# Editing a nanobody against a UspA domain-containing protein

The target was a UspA domain-containing protein from Bacteria candidate phyla.

Target sequence: MFQKILIANDGSDCAFKALRAAVKLARRSGAELHQLSVEEHLPHYAATVGEVIEKQLEDQRYFEKVAEESKQIAADESVRLTCHILPGHEVETVVRFAEENHFDLLVIGHKGHSKIWPFHMGSTASKIADHVKCSLLIVQ

Starting nanobody: QVQLVESGGGLVRTGGSLRLSCAASGSSIGDLAVKWYRQAPGLQREWIATIFSDGSTDYASSVEGRFTGSRENEETVYLYLNNLEPEDTAVYYCEVKDPDLRKSYWGQGTQVTVSS

This is the structural model for those sequences.
Amino acid sequence: MFQKILIANDGSDCAFKALRAAVKLARRSGAELHQLSVEEHLPHYAATVGEVIEKQLEDQRYFEKVAEESKQIAADESVRLTCHILPGHEVETVVRFAEENHFDLLVIGHKGHSKIWPFHMGSTASKIADHVKCSLLIVQ
Amino acid sequence: QVQLVESGGGLVRTGGSLRLSCAASGSSIGDLAVKWYRQAPGLQREWIATIFSDGSTDYASSVEGRFTGSRENEETVYLYLNNLEPEDTAVYYCEVKDPDLRKSYWGQGTQVTVSS
């Protein structure tokens, strides 16, 4: 039985669907449930220091809102969700966080699309599947 | 069936403190998370805290560091409101949701008024 579950959440509808599945698993199993959101800091077209700082603040506010909504979804099932927001490359950060913190299940959506950082559909999930060392649940 | 009653509200000056309680009757709420909300006039109901069955707590950023939740027993939880400010004026509600019955239970609310 899984004891420590990680859900990756980029704020997409697919990620929230995966969160609801992870919450139900944690409720039935008693597993510790964590969520990771990754802030990719790539100000590809930023012209000034002020524009870079404003983009970073917008990203932070976005994922704080995702985390608060996620905590409410979990609390409706009487499940505590611990949320993490970390900077870095999404695939690298998710895989490393899961291994370093000894998660035994990683839950992800089939497709992710960050409102702030667009990804190719399905490519993040595929790359995570190639590199993660714990069990993986992909929710469609 | 669960009935919830909030109490402990009142009038307090800026910087003051209050203790709210949420008391259940009819059934135990010891296995359920208890959520606190508040609603200021003309605004939407705002989540502010959750107290889990093991006594652990989560808070909204607007109240973190000032409000503290605790579980007294299987029927009663408290919310301690410290360093109150006029923007904390609202009716405070508690809610439990039974996920197996898919039913939410709410109290009638308790008024908190913070004067300058």

Numbering runs sequentially along each chain, without an antibody scheme. All structures and binding effects here were computed and would need experimental confirmation.

The site centred on a target helix ending in A75, D76 and E77, and the loop after it. Binder K35, W47 and K97 met the helix, while binder A33 and the CDR2 loop engaged target S78 to R80. In CDR3, binder P99 and D100 reached target R27.

## Design 1: L32F+S56G

The predicted effect of L32F+S56G was weaker binding than the starting nanobody, which remained the baseline, meaning the best design so far. Binder position 32 only grazed target S78 with either side chain, while glycine gave up serine's packing against target R80. That arginine's salt bridge moved from binder D58 to D54, and binder K35 lost its hydrogen bond to target Q72. Neither edit was tested alone.

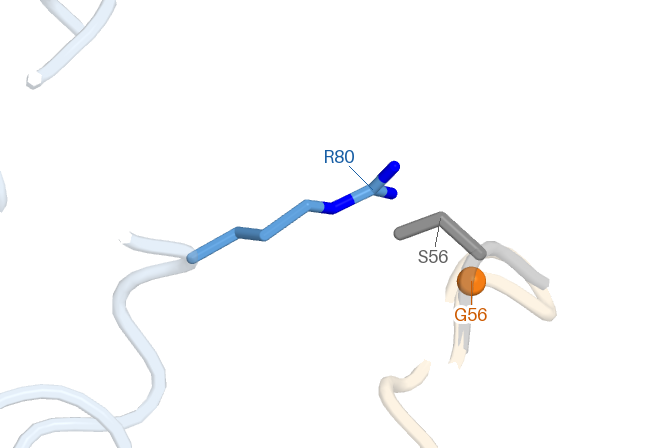
S56G beside target R80, with the old side chain in gray, the new in orange and the target in blue. Each close-up shows one of several predicted models, with close polar atoms joined by dashes; the text counts only contacts that most of the models share.

## Design 2: K35E

For K35E, predicted affinity fell far below the baseline. The lysine had formed a hydrogen bond with target Q72 and a salt bridge with target D76, whereas the variant could not be placed reliably. Reversing the charge probably turned attraction to the aspartate into repulsion.

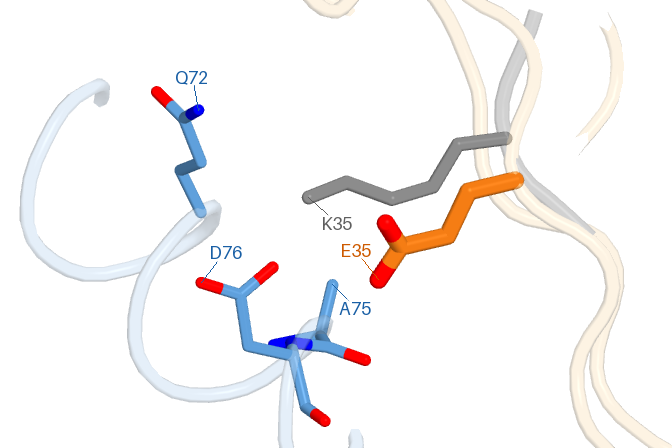
K35E with target Q72, A75 and D76.

## Design 3: F52Y+S56F

F52Y+S56F helped modelled binding and became the baseline. Binder Y52 kept an aromatic ring against target A75, V79 and R80, and F56 lay against target R80 as serine had. Binder D54 replaced D58 as that arginine's salt-bridge partner. A ring offers arginine a broad surface and tyrosine adds a hydroxyl, so either edit could have contributed.

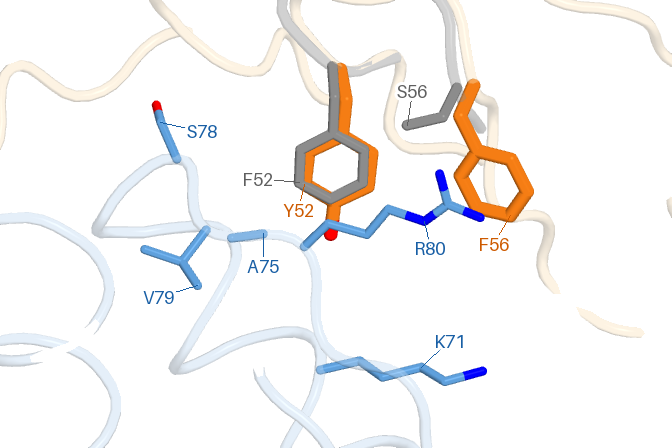
F52Y+S56F with target K71, A75 and S78 to R80.

## Design 4: D54F+F56Y

The D54F+F56Y variant showed greatly reduced predicted binding. Binder D54 had paired with the charge of target R80 while F56 rested against it, but no dependable arrangement emerged after the edits. Losing the salt bridge was a plausible cause, although the added hydroxyl at position 56 could also have mattered.

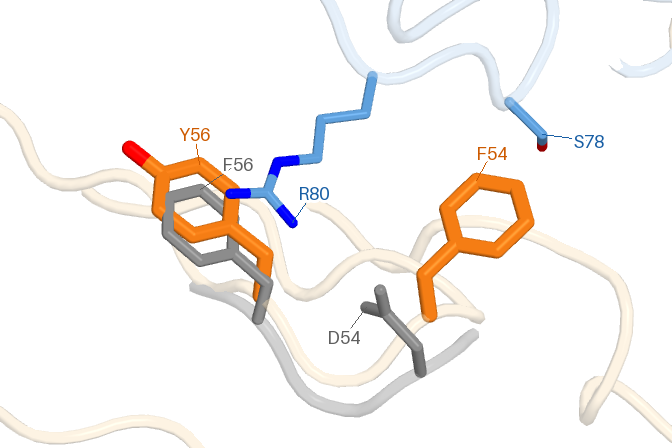
D54F+F56Y laid onto the earlier pose, with target S78 and R80.

## Design 5: D31E

With D31E, computed target engagement was comparable to the baseline, and the edit was not kept. Both acidic side chains barely reached target S78, so an extra methylene apparently had little to act on.

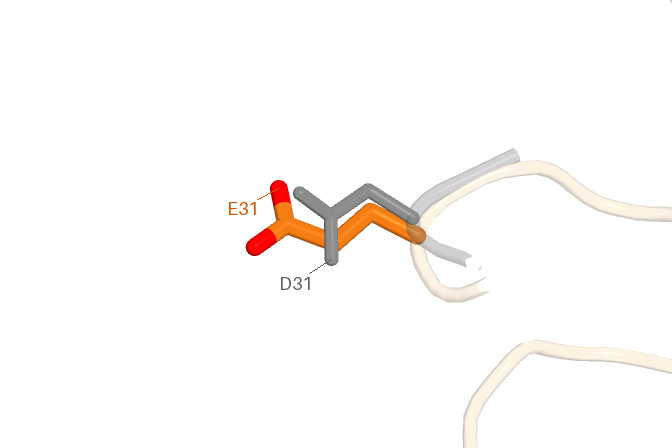
D31E, with no target residue close enough to draw.

## Design 6: D58N+K97R

For D58N+K97R, predicted affinity rose, and both edits were carried forward. Binder D58 had formed a salt bridge with target K71; N58 instead packed against that lysine and hydrogen-bonded to the backbone of target L81. Binder R97 stayed against target D76 without the salt bridge that K97 had made. Elsewhere, binder W47 gained packing against target E68 and K71.

An amide can donate a hydrogen bond where a carboxylate cannot, which may have suited the target loop, but this comparison did not separate the edits.

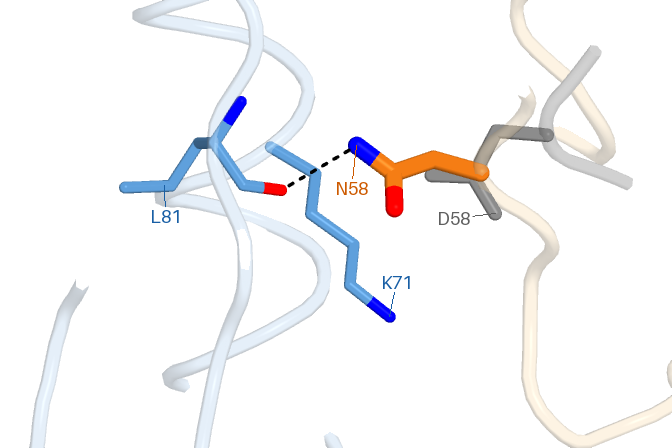
D58N with target K71 and L81.

## Design 7: Y52M

Y52M hurt modelled binding severely. In the baseline, the tyrosine lay across target S78, V79 and R80 and hydrogen-bonded to the valine's backbone. With methionine, the binder's placement became uncertain. A flexible chain with neither ring nor hydroxyl probably could not hold this loop.

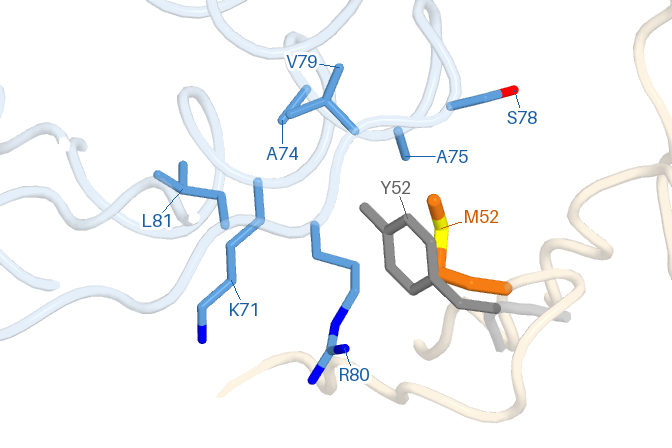
Y52M with target K71, A74, A75 and S78 to L81.

## Design 8: A33R+N58H

The A33R+N58H variant showed essentially unchanged predicted binding and was not adopted. Its pose, however, was different. Binder A33 had contacted target S78, whereas R33 reached target G11, D13 and F16 and formed a salt bridge with target E69. Binder position 58 moved from target K71 and L81 to target Q72, I73 and D76. Arginine may have been too large for alanine's place, and the level outcome did not show that either edit suited the original pose.

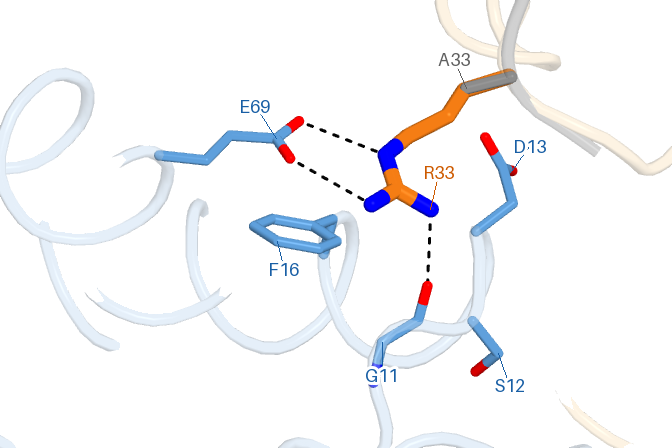
A33R with target G11, S12, D13, F16 and E69, the old binder laid onto the new pose.

## Design 9: T50N

The computed effect of T50N was improved engagement, making it the new baseline. Asparagine kept threonine's packing against target A75 and added a hydrogen bond to the backbone of target K71. Binder Y52 also gained contact with target A75. The amide seemed to have the reach to bond to the helix without crowding it.

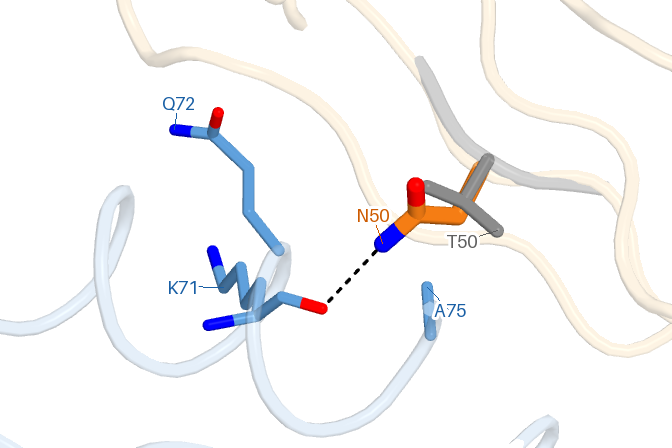
T50N with target K71, Q72 and A75.

## Design 10: N50M+D100N

For N50M+D100N, expected affinity dropped sharply, and no reliable complex was found. Methionine removed the amide that had bonded to the backbone of target K71, while D100N removed the charge paired with target R27. Either loss, or both, could have been responsible.

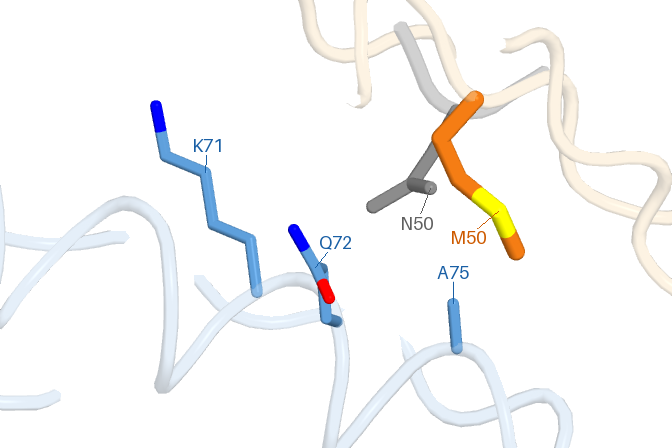
N50M with target K71, Q72 and A75.

## Design 11: R97K

R97K neither helped nor hurt predicted binding appreciably, so arginine stayed. Lysine kept the packing against target D76 and restored the salt bridge. Both positive residues apparently served, which suggested that D58N had supplied the gain in design 6.

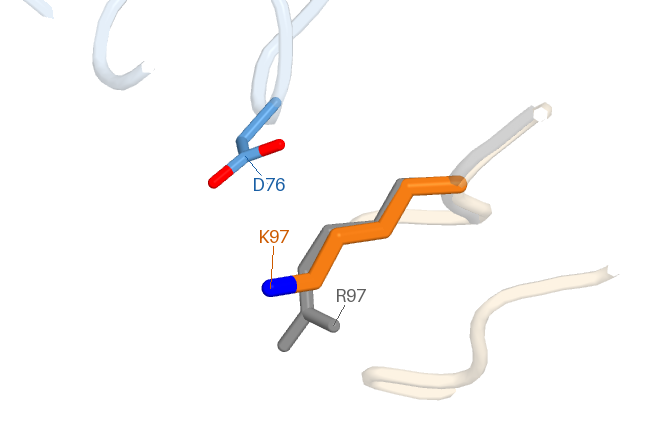
R97K with target D76.

## Design 12: Y52G+N58L

The Y52G+N58L variant showed far weaker modelled binding and had no trustworthy pose. Glycine removed the ring that had covered target A75 and S78 to R80, along with its bond to the loop backbone. Leucine could not reproduce asparagine's hydrogen bond to target L81. Given Y52M, losing the tyrosine may have been enough, leaving leucine's effect unknown.

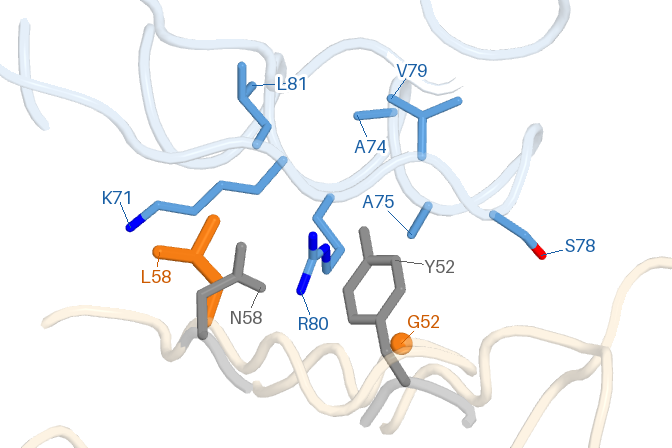
Y52G+N58L laid onto the earlier pose, with target K71, A74, A75 and S78 to L81.

## Design 13: R97Y

With R97Y, predicted engagement was greatly reduced relative to the baseline. Arginine had rested against target D76, but the binder shifted to another pose in which tyrosine met target Y62. Since lysine and arginine had performed alike, a flexible, positive side chain probably suited this acidic end of the helix.

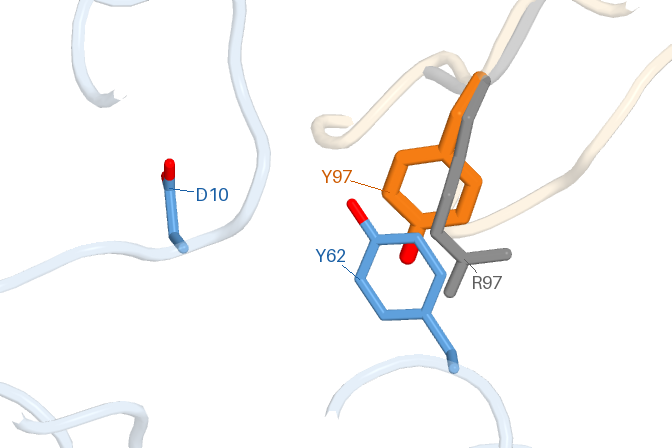
R97Y with target D10 and Y62, the old binder laid onto the new pose.

## Design 14: D31S

For D31S, computed affinity stayed about level, and the baseline was retained. Serine, like aspartate, only brushed target S78, suggesting that the negative charge contributed little here.

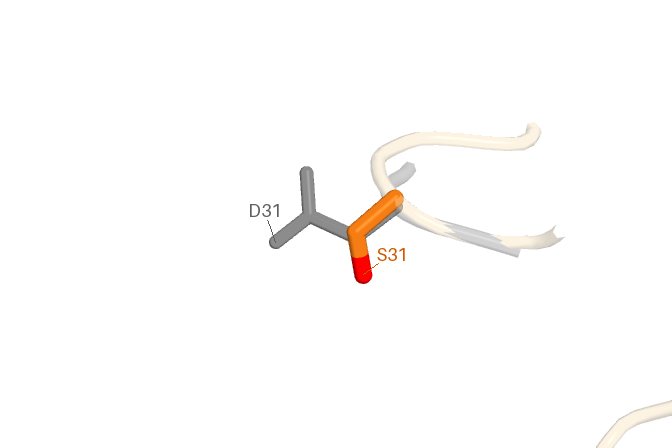
D31S, with no target residue near enough to show.

## Design 15: D54Y

D54Y hurt predicted binding badly. Aspartate had both packed against target R80 and formed a salt bridge with it, while the variant could not be positioned with confidence. This single edit echoed design 4: both put a ring in place of the acid, so lost charge, added bulk or both may have been at fault.

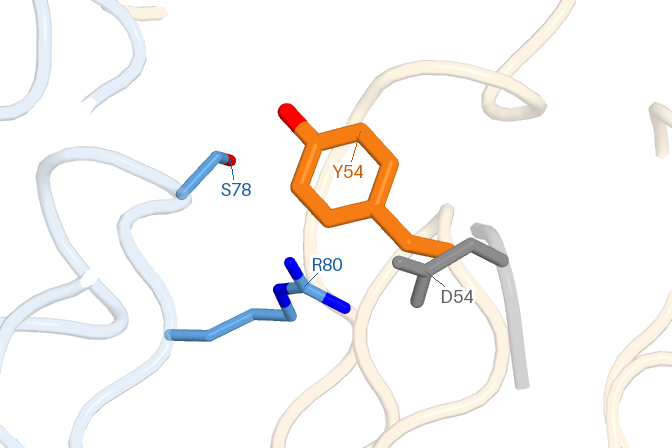
D54Y laid onto the earlier pose, with target S78 and R80.

## Design 16: D31I

The D31I variant showed about the same modelled binding and was set aside. Isoleucine made no more of target S78 than aspartate had. Acidic, polar and hydrophobic residues had all fared alike, as expected at the fringe of an interface.

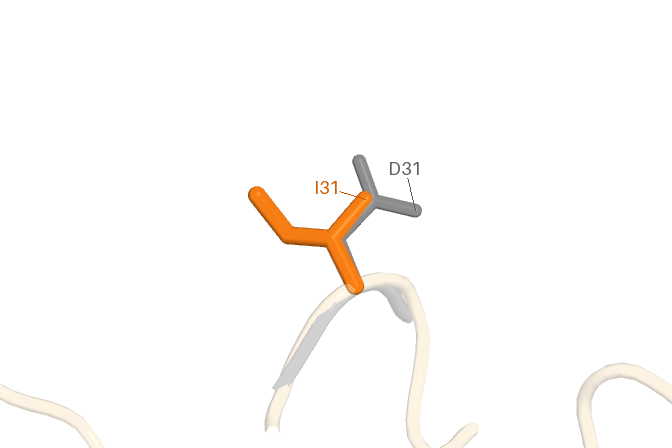
D31I, with no target residue within drawing distance.

## Design 17: N50F+N58W

The predicted effect of N50F+N58W was a large loss of engagement. The asparagines had hydrogen-bonded to the backbone at target K71 and L81, and without them no convincing pose emerged. Large rings probably sacrificed those bonds and crowded the interface, though their separate effects were unresolved.

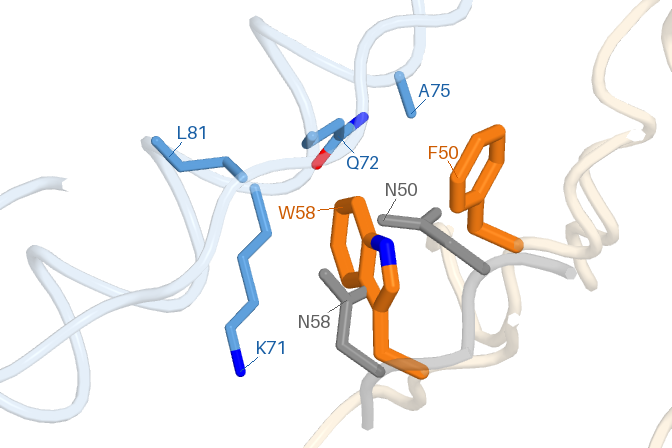
N50F+N58W with target K71, Q72, A75 and L81.

## The final design: T50N+F52Y+S56F+D58N+K97R

Design 9 was the best overall, with a confidently modelled interface and far better predicted binding than the start.

Final sequence: QVQLVESGGGLVRTGGSLRLSCAASGSSIGDLAVKWYRQAPGLQREWIANIYSDGFTNYASSVEGRFTGSRENEETVYLYLNNLEPEDTAVYYCEVRDPDLRKSYWGQGTQVTVSS

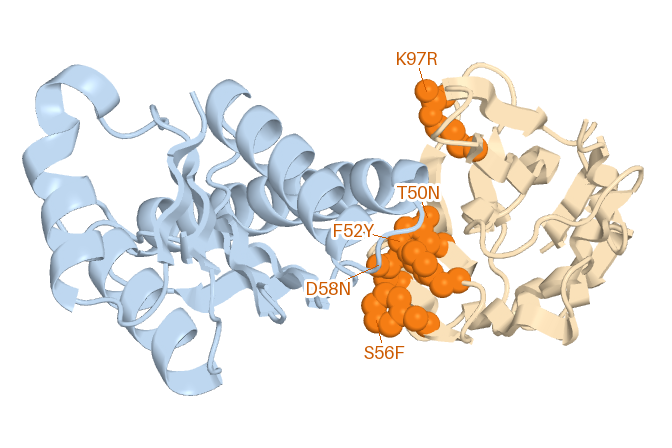
The whole final complex, with the target in pale blue, the binder in pale orange and side chains that differ from the start as orange spheres.

## What this target wanted from a binder

The predictions favored a CDR2 that combined aromatic packing with hydrogen bonds to the target's backbone. Binder Y52 covered the target loop, F56 lay against target R80 and L81, and acidic D54 paired with target R80. Compact amides at binder positions 50 and 58 bonded to the backbone of target K71 and L81, respectively.

They also favored positive side chains facing target D76: lysine at binder position 35, and lysine or arginine at 97. Binder D100 complemented target R27, although its contribution was never isolated, while binder position 31 tolerated every replacement tried.

The clearest changes to avoid, by these predictions, were reversing the charge at binder position 35, removing the ring at 52, and putting a ring at 54 or 97. Larger hydrophobic residues at 50 and 58 also looked unfavorable, but that evidence came only from paired edits.